A tyrosine on a target loop lies where a phenylalanine, a second aromatic ring and a leucine from the binder converge. The target is a DNA methyltransferase from Cyanophyceae, possibly a single domain of it, and its partner is a helical minibinder of 88 residues.

Target sequence: MNPLVNYFRNLHEIHSSQAAVKETSYYGTLETLLNEIGKTLKPRVRCIINLRNQGAGLPDGGLFNVDQFPKNQELEPFTAIFPERGAIEIKGTKEDIKKIAASEQVQKYWQKYGQVLVTNYRDFLLIGRNSQGQPVELEAYSLAPSEAEFWLKTSNPSID

Starting binder sequence: MFKLSDLSPKQRKAVKKYAKAVKEVVKEAKKEAKKKGKPLKKVYNAHFAEKLFPALLENPNEFSSAYTLAKEKGDPDFFSASTLQKLQ

This is the structural model for those sequences.
Amino acid sequence: MNPLVNYFRNLHEIHSSQAAVKETSYYGTLETLLNEIGKTLKPRVRCIINLRNQGAGLPDGGLFNVDQFPKNQELEPFTAIFPERGAIEIKGTKEDIKKIAASEQVQKYWQKYGQVLVTNYRDFLLIGRNSQGQPVELEAYSLAPSEAEFWLKTSNPSID
Amino acid sequence: MFKLSDLSPKQRKAVKKYAKAVKEVVKEAKKEAKKKGKPLKKVYNAHFAEKLFPALLENPNEFSSAYTLAKEKGDPDFFSASTLQKLQ
Repeated sequence: MNPLVNYFRNLHEIHSSQAAVKETSYYGTLETLLNEIGKTLKPRVRCIINLRNQGAGLPDGGLFNVDQFPKNQELEPFTAIFPERGAIEIKGTKEDIKKIAASEQVQKYWQKYGQVLVTNYRDFLLIGRNSQGQPVELEAYSLAPSEAEFWLKTSNPSID
Repeated sequence: MFKLSDLSPKQRKAVKKYAKAVKEVVKEAKKEAKKKGKPLKKVYNAHFAEKLFPALLENPNEFSSAYTLAKEKGDPDFFSASTLQKLQ
């Protein structure tokens, strides 16, 4: 199944509930999407969103190799586990993806973590690091041409 | 001109995997666009989470190095869908 179908459905439910006023309201839905994608990778990637609540200076979320997780202990997201597959910076659906990517905060995260996934839920931009240690914005993906088109698409989530 | 032989083995593997995903998506998108009368780009973007983004996310730093080298060799559009779908 295309994981975007559930992504759109769940975003629509939250958006239409009148409880969805903050960028963080959609975190769980984004986490589910990224974990559905991550489980198809070799090696597998685990996404944890809401890392910032665990301590100052942490990104919104992180991408981890699956083998980083301890077997029987609760994770310490700031001090115990470094997001080896990169940081995630998340803003609301009204924000411009290129403006987010150019922010001082994103620059700090890619310098520390080497990879940053930037998203506003409708656009996804991955920033990697080349062999010269420089940041590289890779191909950006937009799920719709505008915010208005995005919300229309979530209300009718047929991918075909 | 930029060639895949300019890349390290690891970088080349990452690029070939992404190119394969692009070829598969373009082939399927052309079929769906024709069948349903929809613009090719809309159908292409609908396969983002299934094929395109996972292929890119798997090795982003190797891809970053390849992208940089292609730009340095005067081929900044090498990673476009139109170029990648022709890659052998």

That tyrosine is target Y141. Binder helix 2 meets it with F48, L52 and F53, and Y18 of helix 1 hydrogen-bonds to it, while helix 3 lies against the target strands around N130 and V136. All structures here, and all gains, losses and neutral effects, are computed rather than measured. Each design is compared with the parent sequence, meaning the best one so far.

## Design 1: Y67R

Y67R is far inferior by the score. In binder helix 3, Y67 rests against target V136; with arginine, the binder cannot be placed reliably. A valine side chain probably suits an aromatic ring better than a flexible, charged partner.

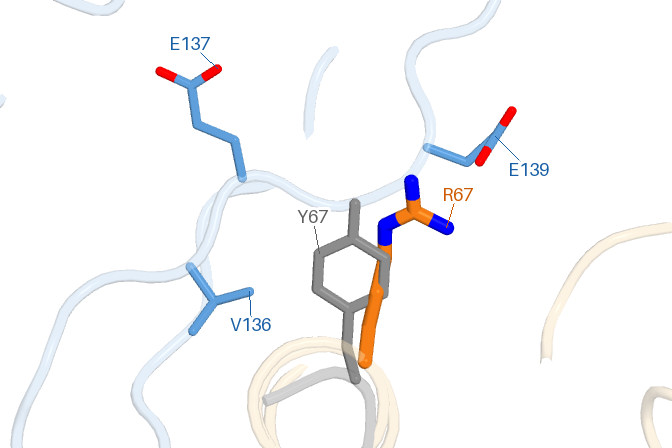
Y67R overlaid on the parent pose, with the old side chain in gray, the new one in orange and target V136, E137 and E139 in blue. In every panel, a dashed line is a polar contact in that particular model; the text counts only contacts that most of the models share.

## Design 2: F53M

F53M is predicted to weaken binding greatly. From helix 2, F53 contacts target I37, L117 and Y141, whereas the methionine design has no dependable binding geometry. Both residues are hydrophobic, so this patch seems to need the breadth and rigidity of a ring.

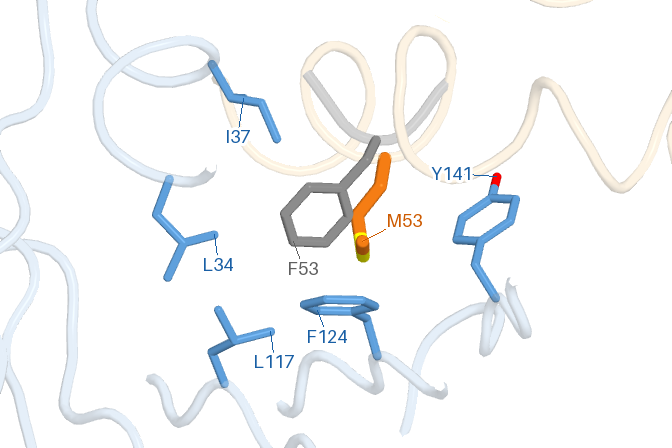
F53M overlaid on the parent pose, among target L34, I37, L117, F124 and Y141.

## Design 3: A46E

The change A46E is superior by the score and enters the parent sequence. This helix 2 position keeps its backbone hydrogen bond to target N2, and glutamate adds a salt bridge to target K153 and contact with I159. The gain plausibly comes from reaching residues that alanine is too short to touch.

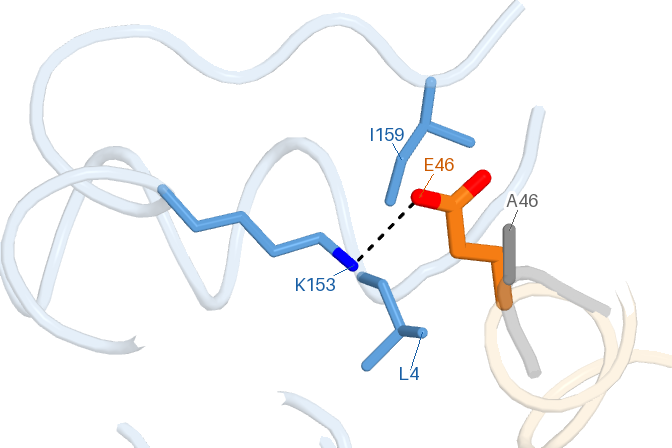
A46E with target L4, K153 and I159.

## Design 4: E58L

With E58L, predicted binding weakens sharply. E58 in helix 2 hydrogen-bonds through its backbone to target R85, and the leucine design gives no trustworthy complex. Leucine has the same backbone, so that bond does not explain the loss, although an acidic side chain may suit the nearby target K42 and R85.

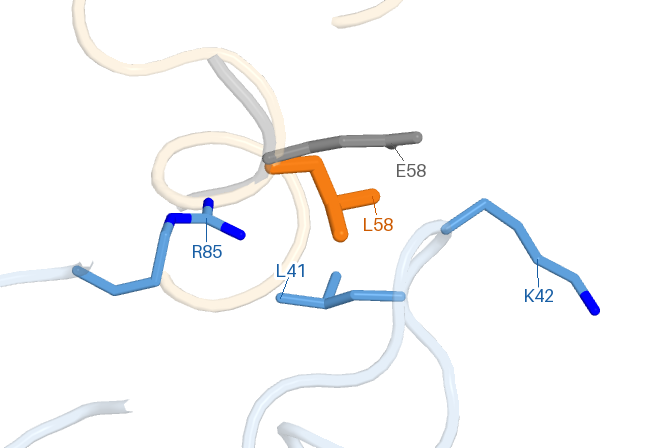
E58L overlaid on the parent pose, near target L41, K42 and R85.

## Design 5: N45M

N45M is predicted to strengthen binding and is carried forward. This helix 2 residue trades a hydrogen bond to the backbone of target S142 for packing against Y141, a natural partner for a flexible, nonpolar side chain. Elsewhere, binder K36 gains contact with target D160, and binder E50 touches P3 and hydrogen-bonds to N2, while binder Y67 loses a hydrogen bond to E139. The benefit may therefore be spread across the interface.

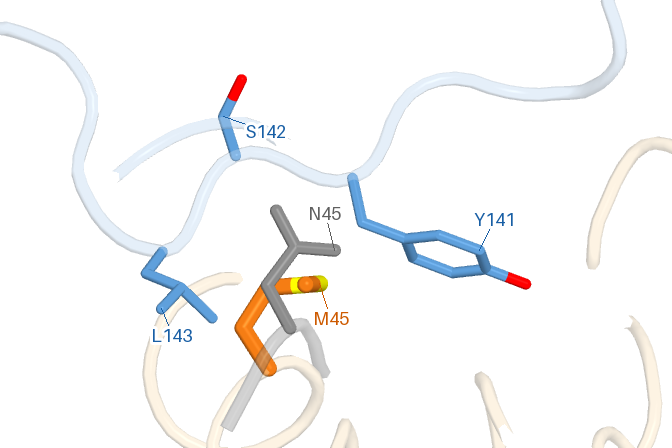
N45M with target Y141, S142 and L143.

## Design 6: T68W

By the score, T68W is much inferior. T68 in helix 3 hydrogen-bonds to target N130, and tryptophan leaves the binder's placement uncertain. The bulky indole probably cannot fit where a small hydroxyl group meets the asparagine amide.

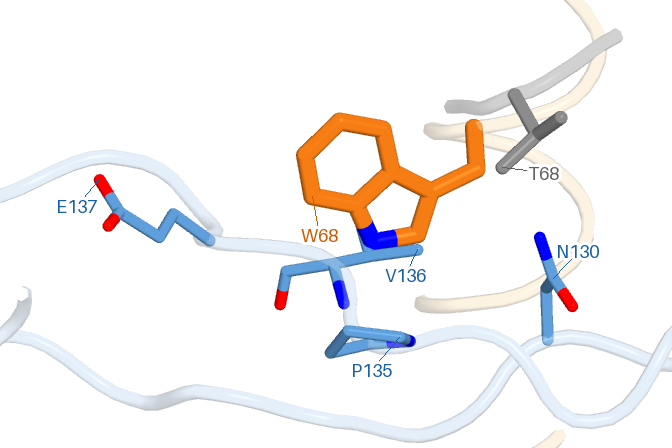
T68W overlaid on the parent pose, near target N130, P135, V136 and E137.

## Design 7: A49N

A49N substantially weakens predicted binding. The methyl group of A49, in helix 2, nestles among target P3, L4 and I37; with asparagine, no convincing arrangement emerges. A larger, polar group is likely to be both crowded and short of hydrogen-bond partners here.

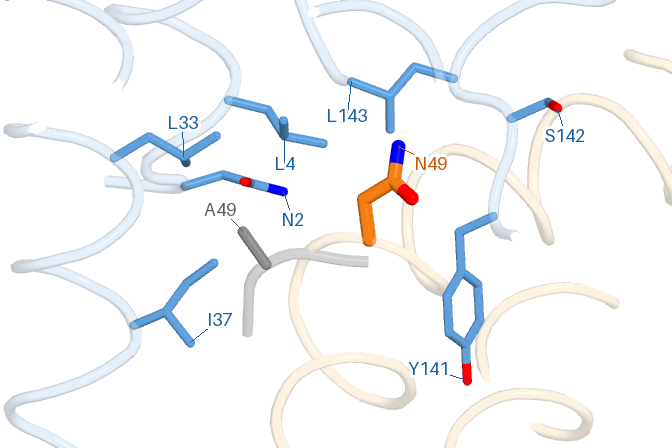
A49N overlaid on the parent pose, with target residues including N2, L4, L33 and I37.

## Design 8: P60W

The P60W design is inferior by a wide margin in the score. Proline in helix 3 sits against target L126, whereas tryptophan only grazes target F82 and K112 in a shifted complex. Binder K36 loses its contact with D160, E50 its hydrogen bond to N2, and F53 its packing against I37. Added bulk at one spot appears to unseat distant parts of the binder.

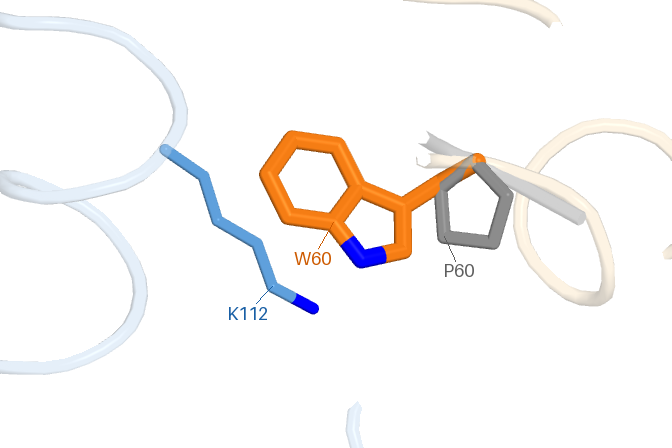
P60W near target K112, with the parent binder overlaid on the new pose.

## Design 9: A49L

A49L is expected to weaken binding severely. The fit of binder A49 against target P3, L4 and I37 gives way to an unreliable model. Since polar asparagine and nonpolar leucine both fare badly, size is the likeliest shared problem.

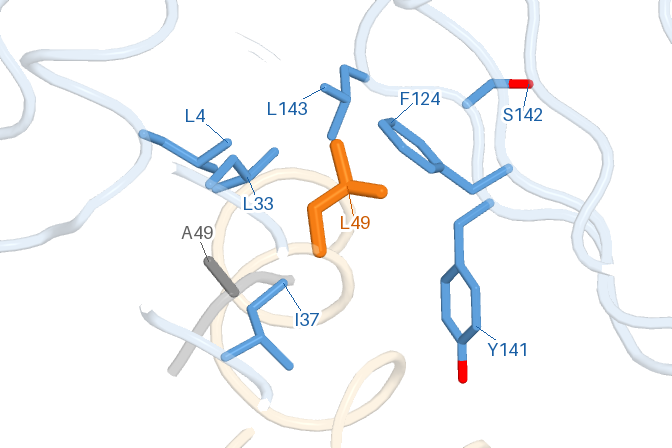
A49L overlaid on the parent pose, with target residues including L4, L33, I37 and F124.

## Design 10: F63L

F63L proves superior by the score and joins the parent sequence. Phenylalanine in helix 3 lies against target L138, which leucine scarcely reaches. Meanwhile, binder F53 exchanges target Y141 for F124, and binder E58 loses its backbone hydrogen bond to R85. The smaller residue may let the interface settle differently, but the contacts do not clearly explain the gain.

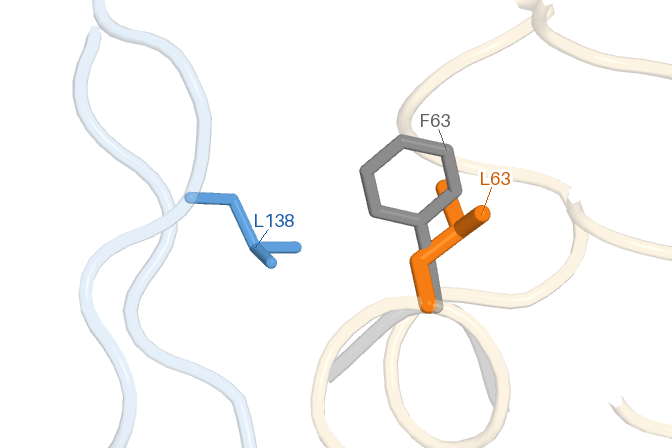
F63L with target L138.

## Design 11: E46Y

Predicted binding is much weaker with E46Y. Tyrosine retains the backbone hydrogen bond to target N2 and the contact with I159. It also hydrogen-bonds to K153, which glutamate no longer bridges in the current parent model. However, neighboring binder M45 loses contact with target Y141, suggesting that the ring disturbs more valuable packing.

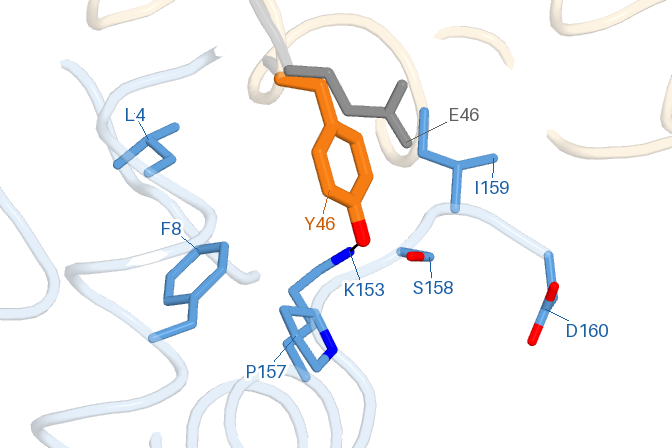
E46Y with target residues including L4, K153, I159 and D160.

## Design 12: K42Q

K42Q is about level by the score, so the parent sequence stays. Either residue at this helix 2 position only brushes target K153. Removing a positive charge near another might seem helpful, but the contact is apparently too marginal to matter.

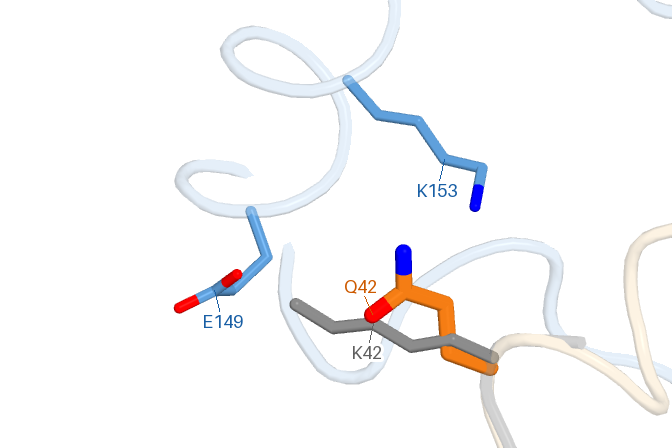
Binder K42Q with target E149 and K153.

## Design 13: F79P

F79P makes the design far inferior by the score. In a binder loop, F79 has only glancing contact with target E139; with proline, the binder shifts and this position meets target I81. So faint an original contact hardly explains the loss. Proline may instead reshape the loop or remove support within the binder.

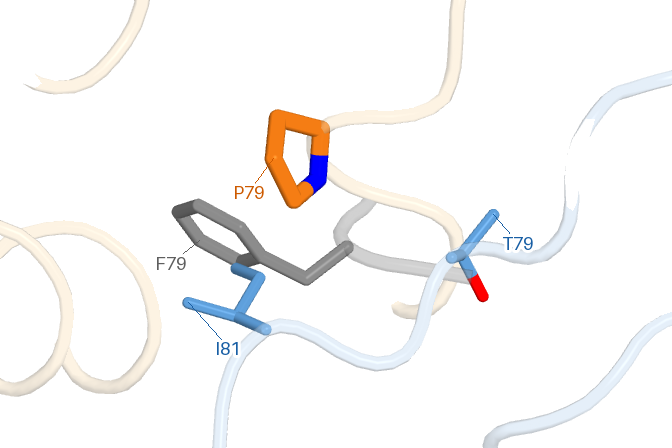
F79P near target T79 and I81, with the parent binder overlaid on the new pose.

## Design 14: P54I

For P54I, the prediction is a large weakening of binding. P54 in helix 2 leans against target I37, and the isoleucine design cannot be positioned with confidence. Hydrophobicity alone seems insufficient: proline's compact ring, or its effect on helix shape, may matter.

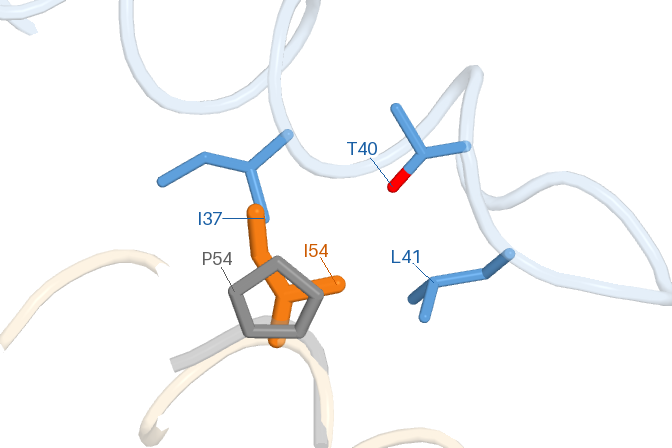
P54I overlaid on the parent pose, near target I37, T40 and L41.

## Design 15: S80K

S80K leaves predicted binding essentially unchanged and is not kept. Serine in this binder loop hardly reaches target E139, whereas lysine forms a salt bridge with it, and binder E46 regains its bridge to K153. Such pairs can cost as much in lost hydration and mobility as they return, which may be the case here.

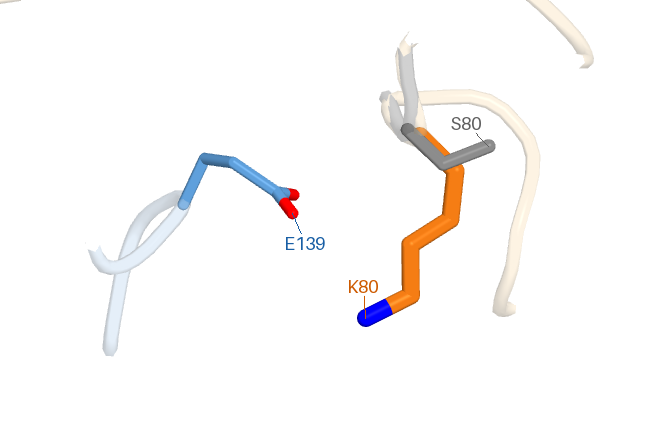
S80K with target E139.

## Design 16: L52F

The score rates L52F as greatly inferior. L52 in helix 2 presses against target Y141, but phenylalanine yields no well-defined complex. Although aromatic rings can pair favorably, this space may not accommodate a longer, flatter side chain.

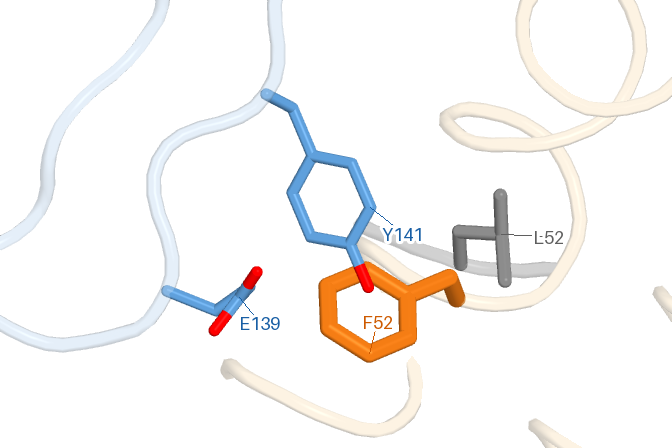
L52F overlaid on the parent pose, near target E139 and Y141.

## Design 17: L52R

L52R is predicted to weaken binding drastically. Leucine's contact with target Y141 is replaced by an uncertain placement, despite the opposite charge of nearby target E139. Together with L52F, this suggests a need for compact, aliphatic packing.

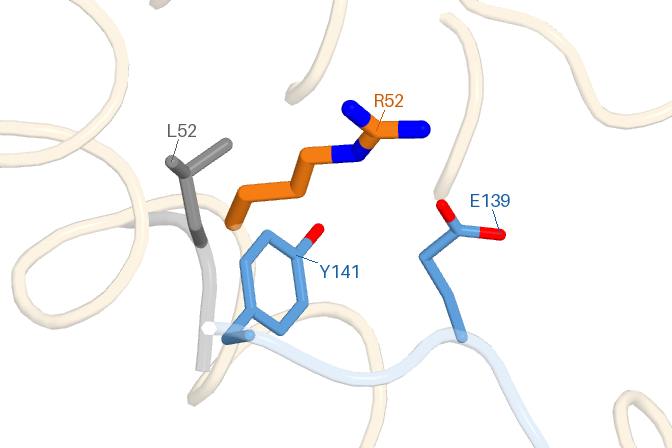
L52R overlaid on the parent pose, near target E139 and Y141.

## Design 18: L56Y

With L56Y, the design is much inferior by the score. L56 in helix 2 fits against target L138 and Y141, and the tyrosine design has no reliable orientation. Its ring probably crowds this patch or buries a hydroxyl without a partner.

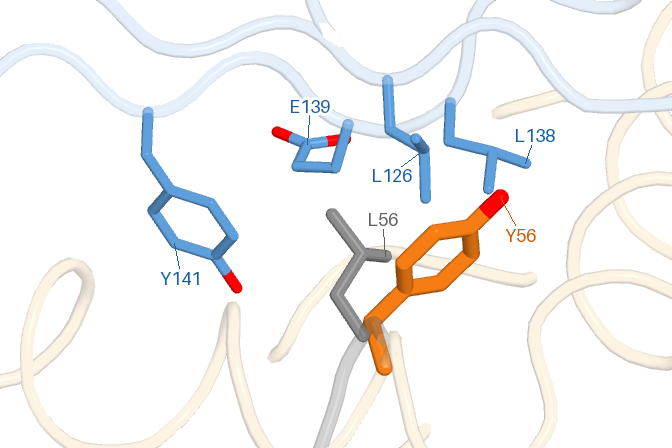
L56Y overlaid on the parent pose, near target L126, L138, E139 and Y141.

## What the target favors

The best design combines N45M, A46E and F63L. It is far superior to the start by the score, and its interface is predicted with confidence.

Final binder sequence: MFKLSDLSPKQRKAVKKYAKAVKEVVKEAKKEAKKKGKPLKKVYMEHFAEKLFPALLENPNELSSAYTLAKEKGDPDFFSASTLQKLQ

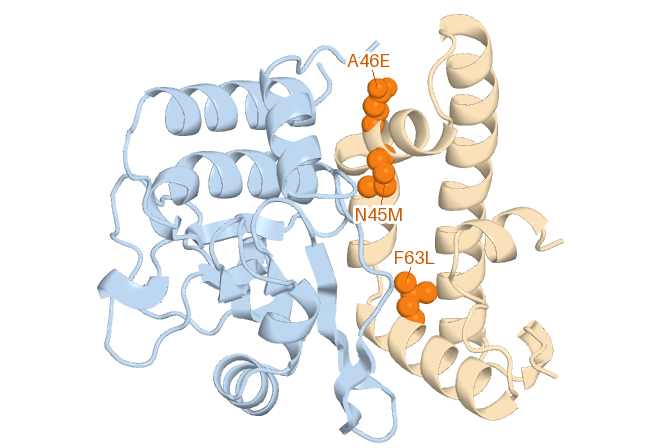
The final complex, with the target in pale blue, the binder in pale orange and side chains that differ from the start as orange spheres.

The predictions favor a closely fitted, nonpolar face on binder helix 2. It has aromatic F53 against target I37, L117 and F124, tiny A49 against P3, L4 and I37, P54 against I37, and M45, L52 and L56 around Y141. Binder F48 and L57 also pack into this interface, though neither is varied. Alongside that face, glutamate is preferred at binder positions 46 and 58.

In helix 3, the models favor compact P60 against target L126, leucine over phenylalanine at 63, aromatic Y67 against V136, and small, polar T68 at N130.

The predictions argue against extra bulk at binder positions 49, 52, 56, 60 and 68, tyrosine at 46, loss of the ring at 53, 54 or 67, and proline at 79. Adjusting peripheral charges at 42 or 80 brings little. Above all, this target appears to reward side chains whose size and shape match its hydrophobic surface.